# Shaping a minibinder against an acyl carrier protein

An acyl carrier protein presents an awkward surface to a binder. At the site considered here, on a protein from Acidobacteriota, hydrophobic side chains lie close to acidic ones, some on a helix and some on a neighboring loop. Covering the former sheds water favorably, whereas covering a carboxylate without giving it a polar partner is costly. An 80-residue helical minibinder has to negotiate both at once.

Target sequence: MLSMDQFKNIVADQLGIDPKRIQPDSHMMNDLGADSLAMVNIIAEVESQLDVEFDDLDFDEVQTVSDAYQKMIEEIS

Starting binder: SPSPVEAEIRAALAQLVREFLGEPKEEGPERLKIIFLKELVARGVTNVSMERIIRIAREYLEEVPEEAKELLRLLIEGLQ

The two are predicted to dock like this:
């Protein structure tokens, strides 16, 4: 199971930022600087830590940290 | 000769072509983008701009046989 705190720590580590800067309404690209490669890298790290593979990796629907987290929770089922 | 990073990007492009060439394709630009970027991450290619990746992909497009070009055009569409 993926907690919000675990997700934030992965994002912070991959982007090289302080996890305290990450809020649920923070914009992944505009506020935190995650481009497409960084987003895929974050997803791959979540997959690795949880030993899962996601089938649906559509970035077009993901804007905020909360969006990304909810998308991953839905894909884990 | 290409840099080590460029060589890895080219290898990932070649792998994508090998995997999807000659099969009926239902993959769209977004799916191909994700598959390709995941392969780059798996190869340790993570500190490179999307602009540089796209430029290398466009150069590679001109080097492949005609039957592979449509797949790479779809990938490049997704990367943009």
């Amino acid at each position: 199971m993926l907690s919000m705190d675990q997700f934030k720590n992965i994002v912070a580590d991959q982007l090289g930022i302080d996890p305290k800067r990450i809020q649920p309404d923070s914009h992944m690209m505009n506020d935190l600087g995650a481009d497409s490669l960084a987003m895929v890298n974050i997803i791959a790290e979540v997959e690795s830590q949880l030993d899962v593979e996601f089938d649906d990796l559509d970035f077009d629907e993901v804007q905020t940290v909360s969006d990304a987290y909810q998308k991953m929770i839905e894909e884990i089922s | 000769s290409p840099s080590p990073v460029e060589a890895e990007i080219r290898a990932a492009l070649a792998q994508l072509v090998r995997e999807f060439l000659g099969e009926p394709k239902e993959e769209g630009p977004e799916r191909l983008k994700i598959i390709f970027l995941k392969e780059l991450v798996a190869r340790g290619v993570t500190n490179v701009s999307m602009e540089r990746i796209i430029r290398i992909a466009r150069e590679y497009l001109e080097e492949v046989p005609e039957e592979a070009k449509e797949l790479l055009r779809l990938l490049i569409e997704g990367l943009q």

All structures and binding outcomes described here are computational estimates, and none has been measured.

In the starting complex, the binder's second helix supplies most of the contacts. Its L37, K38 and V41 lie against the target helix that carries S36, L37, V40 and N41, and K38 also forms a salt bridge with target E47. Binder E30 and I34 face the target loop around L57, while M50, on the binder's third helix, meets target D35 and S36. Both chains have a leucine at position 37, so ownership matters. Every substitution below is in the binder, and each step is compared with the working design, the best found up to that point.

## The second helix

The first step is E30I/K33Y. Binder E30 sits near the like charges of target D58 and D60, and K33 only grazes target S36. This pair likely disfavors complex formation. The model cannot place the variant reliably, so its contacts are unknown. Removing a repulsive carboxylate is apparently not enough when two hydrophobic side chains arrive beside a polar surface, although their separate effects cannot be resolved. The starting sequence remains the working design.

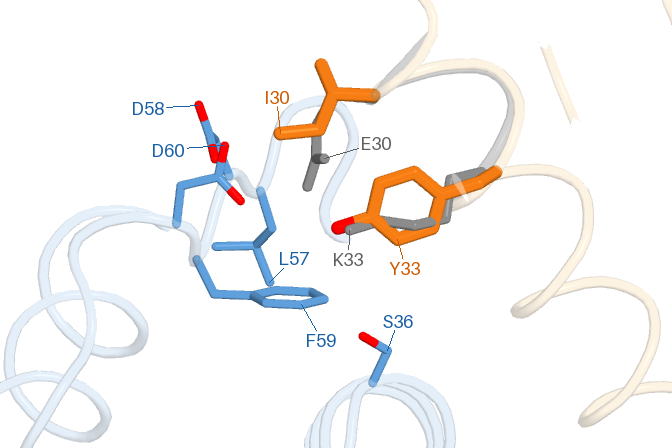
E30I/K33Y near target S36 and L57 to D60, with old side chains in gray, new ones in orange and target residues in blue. In every panel, a dashed line is a polar contact in that particular model; the text counts only contacts that most of the models share.

Next, E30D/L37Y shortens the acid near target D58 and D60 and replaces the binder leucine that rests on target S36, L37 and V40. In the prediction, the change seems to hurt badly, and no dependable arrangement of the complex emerges. Aspartate preserves the charge conflict, while tyrosine may be too bulky for the space that leucine fills. The pair is discarded.

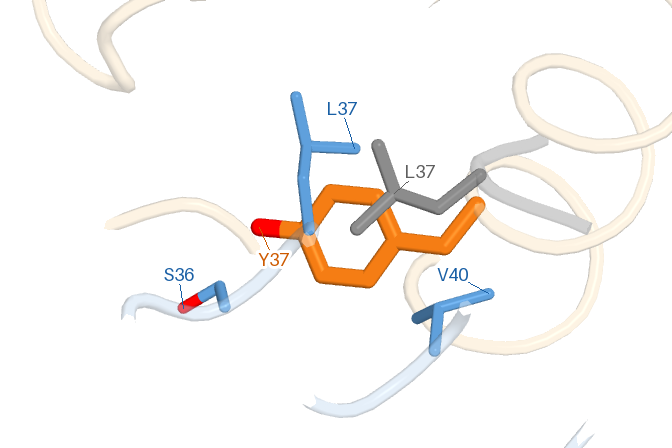
L37Y beside target S36, L37 and V40.

## The loops and their surroundings

R31F/V48A alters a second-helix arginine with no persistent target contact and a loop valine that just brushes target L37. Introduced into this binder, the pair is predicted to be roughly neutral for binding. F31 finds no steady partner, and A48 keeps the same marginal contact. Neither side chain seems to contribute much in this arrangement, and the working design stays as it is.

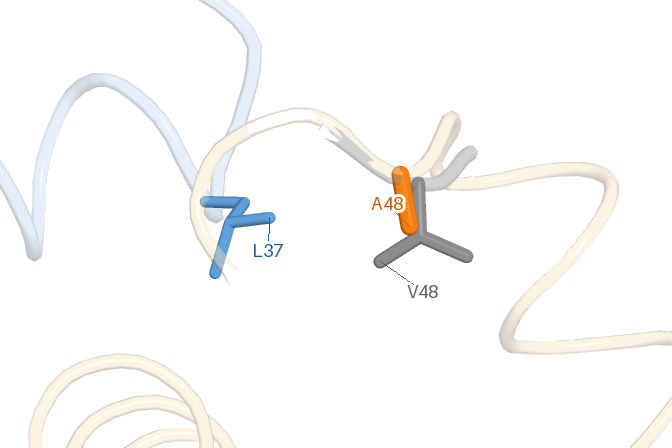
V48A next to target L37.

P24A/N47D changes two binder loop residues, neither of which makes lasting contact with the target. Binding-wise, the variant is predicted to be improved. A24 and D47 also make no lasting contact, so the interface offers no direct explanation. An effect on loop conformation is possible, but it cannot be assigned to either substitution. Both enter the working design.

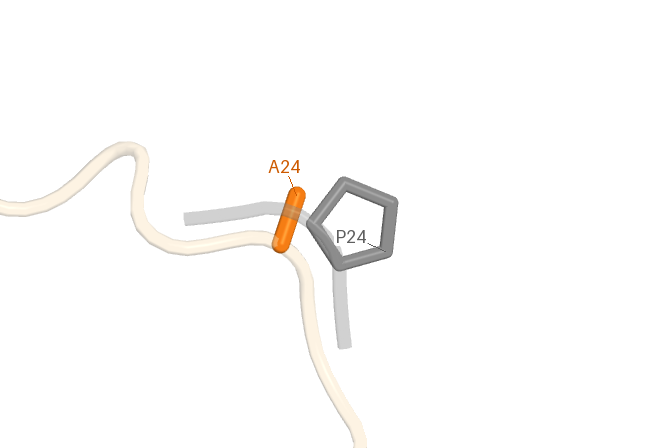
P24A, with the old binder laid onto the new pose and no target residue close enough to be drawn.

## Facing the target helix

In the working design, binder E30 now rests against target D60, and binder L37 still covers target S36, L37 and V40. E30Q/L37R neutralizes the first and puts a positive charge on the second. When this pair is modeled, the complex is strongly destabilized and has no trustworthy geometry. Although the target is acidic overall, this particular patch is largely nonpolar, and burying an arginine there plausibly costs more than any relief at position 30 could repay. Neither substitution is kept.

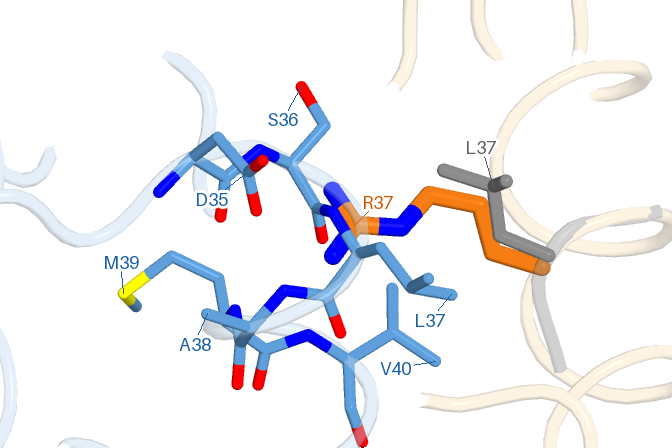
L37R, laid onto the earlier design's pose, beside target D35 through V40.

L37V/V45L shrinks that same binder leucine and enlarges a loop valine at the fringe of target L37. From what the model says, the pair likely diminishes binding severely. Again the binder cannot be positioned with confidence. Both new residues are hydrophobic, which suggests a problem of shape: valine has less reach than leucine and suits a helix less well, and L45 could add crowding. The working design is unchanged.

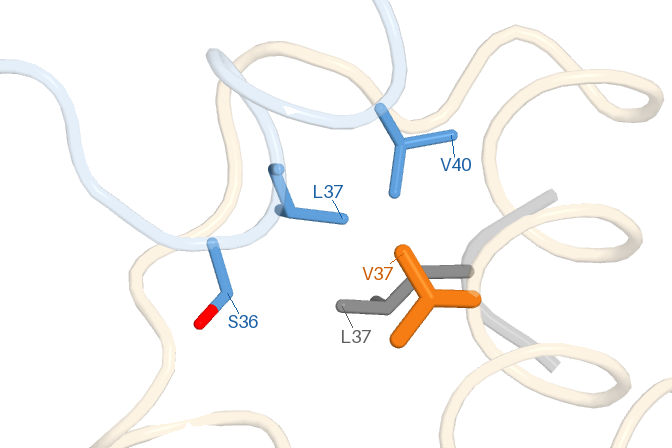
L37V with target S36, L37 and V40.

I34L/M50L makes two conservative exchanges, at the isoleucine lying against target L57 and at the methionine that now spans target D35, S36 and L37. This combination likely disfavors complex formation. L34 makes only glancing contact with target V40, L57 and D58, and L50 retains D35 alone. Looser packing at either position could account for the result, since side chains of similar hydrophobicity need not fill the same space. Both substitutions are dropped.

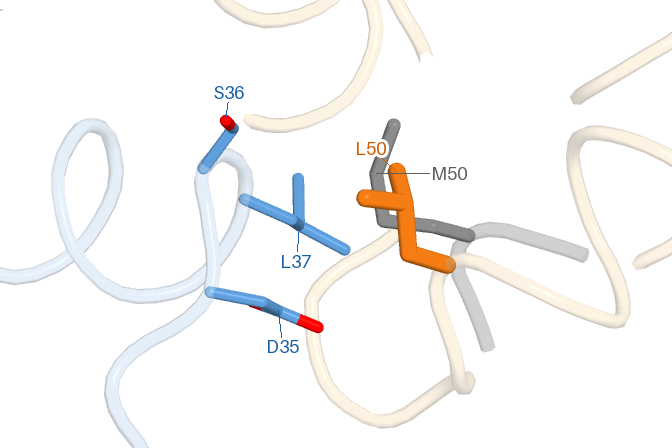
M50L near target D35, S36 and L37.

K38A/I53L truncates the binder lysine that lies across target V40 and L57 and pairs with target E47. It also changes a third-helix isoleucine that lightly touches target L37. The change seems to hurt predicted binding considerably, leaving the complex without a well-defined pose. A lysine offers both a hydrocarbon stem for packing and a terminal charge, and alanine gives up both. That loss is the likelier cause, though I53L may contribute. The pair is not adopted.

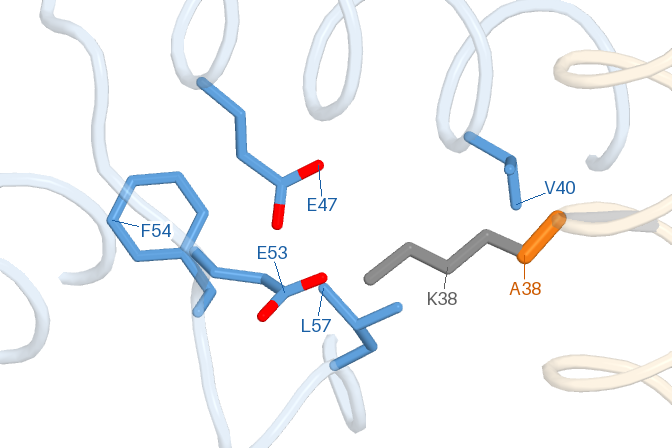
K38A, laid onto the earlier design's pose, with target V40, E47, E53, F54 and L57.

T46Y, made alone, replaces a binder loop threonine that touches target N41. Introduced into this binder, it is a predicted setback for binding. Y46 still touches N41, and binder I34 even gains contact with target F59, so the contacts do not explain the decline. The loop may simply accommodate a small residue more easily than an aromatic ring. Threonine stays.

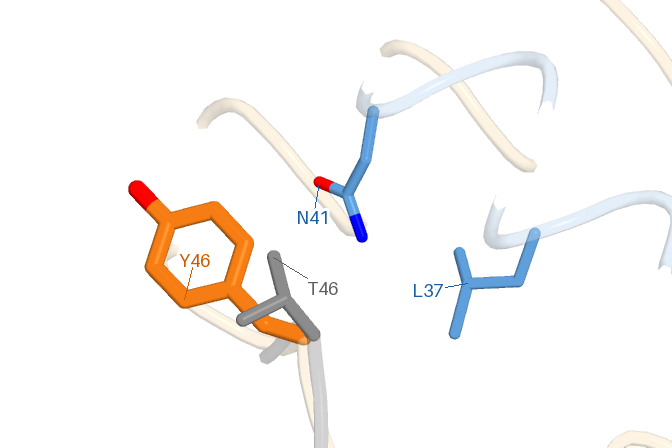
T46Y beside target L37 and N41.

## Facing the target's acidic loop

I34D puts a carboxylate in place of the binder isoleucine that leans on target L57. Binding-wise, this variant is predicted to be impaired. D34 has no steady target contact. Elsewhere, binder K33 gains a salt bridge with target D60, and binder E30 no longer rests against that residue. Because the substitution is made alone, it is good evidence that position 34 is a poor place for an acid, probably because hydrophobic packing is lost and negative charge approaches an acidic loop. It is rejected.

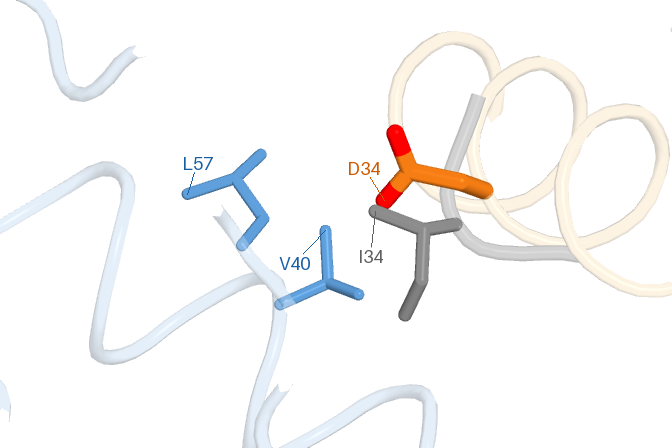
I34D near target V40 and L57.

I34Q/K38N places neutral amides at two binder positions: the isoleucine against target L57, and the lysine that contacts target V40, L57 and E47. When the pair is modeled, the complex is greatly destabilized, and its geometry becomes uncertain. Glutamine is a polar substitute for a hydrophobic contact, while asparagine lacks both the length and the charge of lysine. The result is consistent with the earlier substitutions at both positions, and the working design stands.

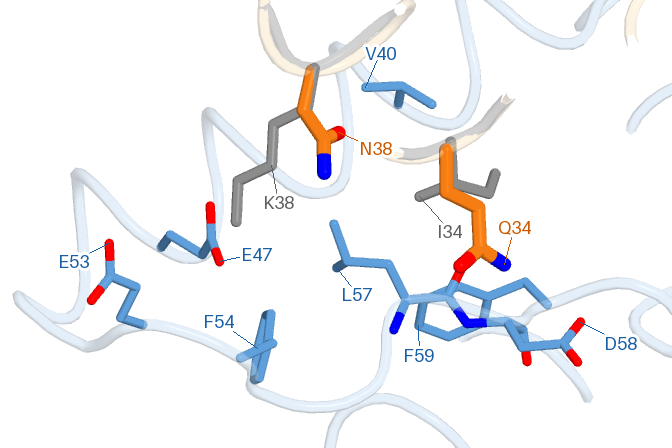
I34Q/K38N, laid onto the earlier design's pose, with target V40, E47, E53, F54, L57, D58 and F59.

I34F exchanges the isoleucine against target L57 for an aromatic side chain. From what the model says, it likely enhances binding. F34 now reaches I43 on the target helix, and its neighbors adjust: binder R31 hydrogen-bonds to the backbone of target D55, and binder K33 to target S36. Binder E30 ceases to press on target D60, and K38 loses its contact with target L57. The ring seems to fill hydrophobic space that isoleucine and leucine do not reach, seating the helix differently. F34 joins the working design.

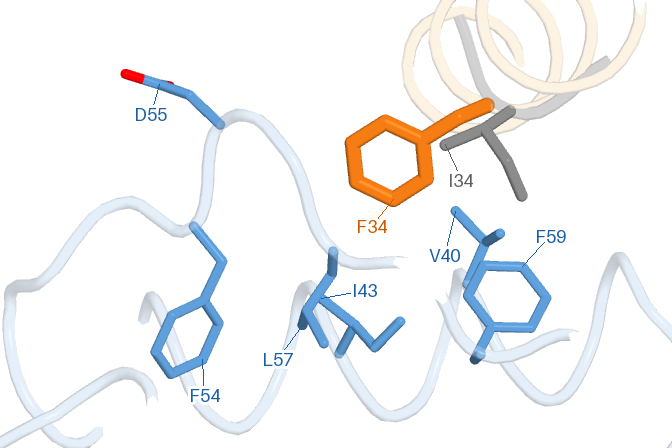
I34F among target V40, I43, F54, D55, L57 and F59.

## The outer helices

R52E/L72M reverses a charge on the binder's third helix and exchanges a leucine on its fourth, at positions with no regular target contact. The pair likely leaves complex formation essentially unaffected. Neither new residue engages the target, which suggests that a charge reversal can be tolerated away from the interface. With no clear gain, neither is carried forward.

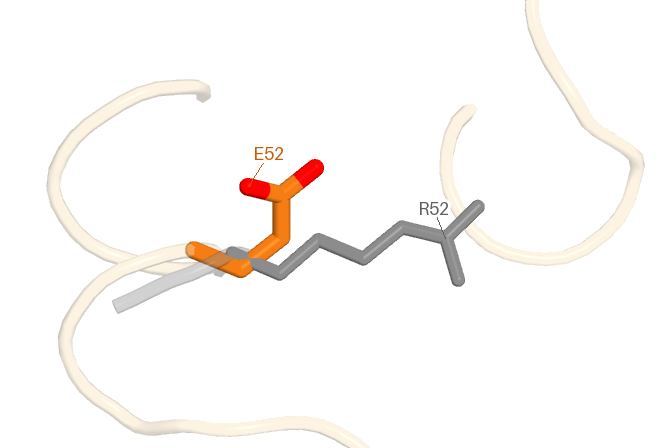
R52E, with no target residue close enough to be drawn.

## Along the binding face of the second helix

R31N/L37Y changes the binder arginine now bonded to the backbone of target D55, together with the leucine over target S36, L37 and V40. The change seems to hurt greatly in the model, which settles on no reliable complex. Tyrosine at position 37 has now accompanied a large decline with two different partners, pointing to a poor fit, though asparagine may also be too short to preserve the hydrogen bond. The pair is set aside.

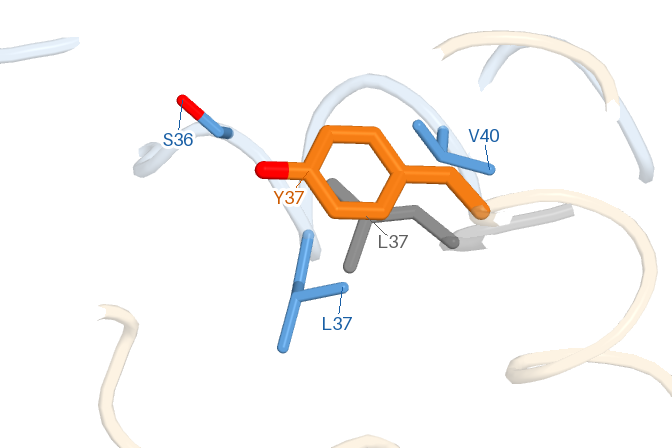
L37Y against target S36, L37 and V40.

E30D/L37M shortens the binder acid near target D60 and gives the leucine's place over target S36, L37 and V40 to a flexible, unbranched side chain. Introduced into this binder, the pair is a major predicted setback for binding, with no credible pose to inspect. If position 37 is responsible, even a hydrophobic residue of similar size cannot reproduce leucine's fit. E30D, however, has also appeared in an earlier large decline and may share the blame. Neither is retained.

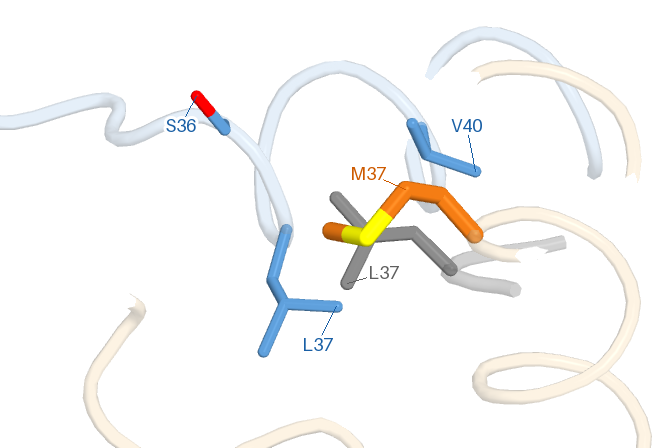
L37M with target S36, L37 and V40.

R31H/F34D replaces the binder residues that contact the backbone of target D55 and the side chain of target I43. Binding-wise, the variant is predicted to be severely impaired. Neither H31 nor D34 holds a target contact. The disruption also spreads along the helix, as binder K33 loses its hydrogen bond to target S36 and binder K38 loses both V40 and the E47 salt bridge. This suggests that these interactions depend on one another to keep the helix seated. The working design keeps R31 and F34.

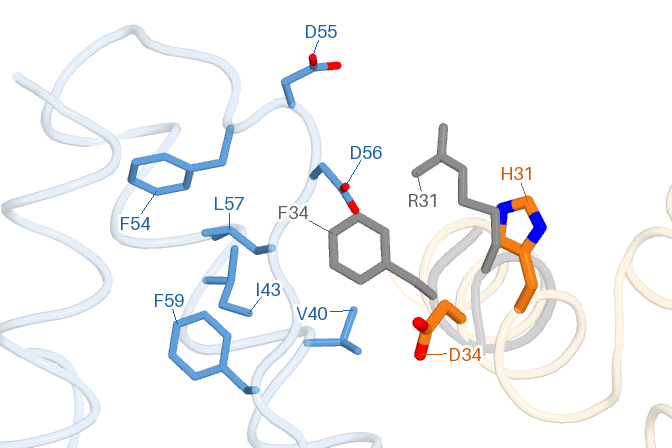
R31H/F34D near target V40, I43, F54, D55, D56, L57 and F59.

E30K/I54Y reverses the binder charge near target D60 and changes a third-helix isoleucine that has no stable target contact. When this pair is modeled, the complex is stabilized. K30 lies against target D58 and forms a salt bridge with it, whereas Y54 makes no consistent contact. Turning repulsion into attraction is the natural explanation, and isoleucine, aspartate and glutamine could not have supplied that attraction. An indirect contribution from Y54 remains possible. Both substitutions are kept.

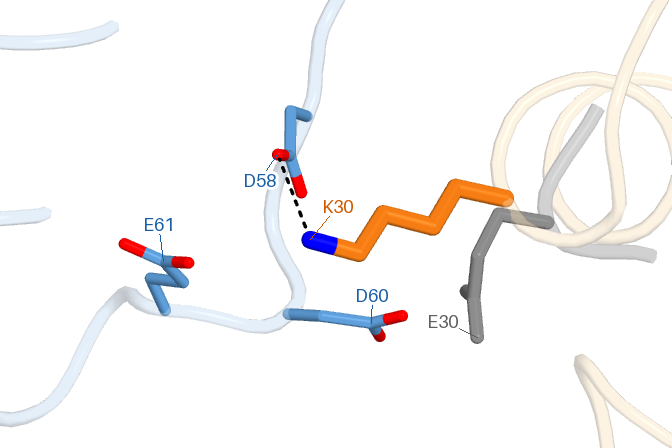
E30K beside target D58, D60 and E61.

## The assembled interface

The best design overall carries P24A/E30K/I34F/N47D/I54Y. It is predicted to bind far better than the starting sequence, and its interface is modeled with confidence.

Final binder: SPSPVEAEIRAALAQLVREFLGEAKEEGPKRLKFIFLKELVARGVTDVSMERIYRIAREYLEEVPEEAKELLRLLIEGLQ

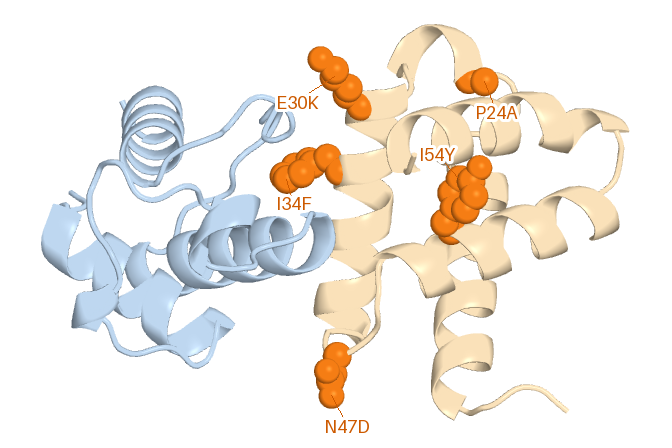
The whole final complex, with the target in pale blue, the binder in pale orange and side chains that differ from the start as orange spheres.

## What this target asks of a binder

The predictions favor a helix with a hydrophobic center flanked by long, positively charged side chains. At the center, binder L37 covers target S36, L37 and V40, and F34 contacts target I43, L57 and F59 in the final complex. The preference for phenylalanine at position 34 rests on a single substitution. The case for leucine at 37 is less direct, because its replacements always came with a second change, but every such variant fares much worse.

Around this center, binder K30 pairs with target D58, R31 with D55, K33 with D60 and K38 with E47. Their length also lets them do other work: K38 lies across target V40, and K33 contacts F59 and hydrogen-bonds to S36. Binder V41 meets target V40 and N41, T46 touches N41, and M50 spans D35, S36 and L37. At these edges, the predictions favor threonine over tyrosine at position 46 and, more tentatively, methionine over leucine at 50, while V41 is untested.

The predictions argue against an acid facing the target's aspartate-rich loop, a polar residue at binder position 34, a change of shape or charge at 37, and a short, uncharged residue at 38. They favor placing positive charge where it can reach a particular target carboxylate, while reserving the nonpolar patch for closely fitting hydrophobic side chains.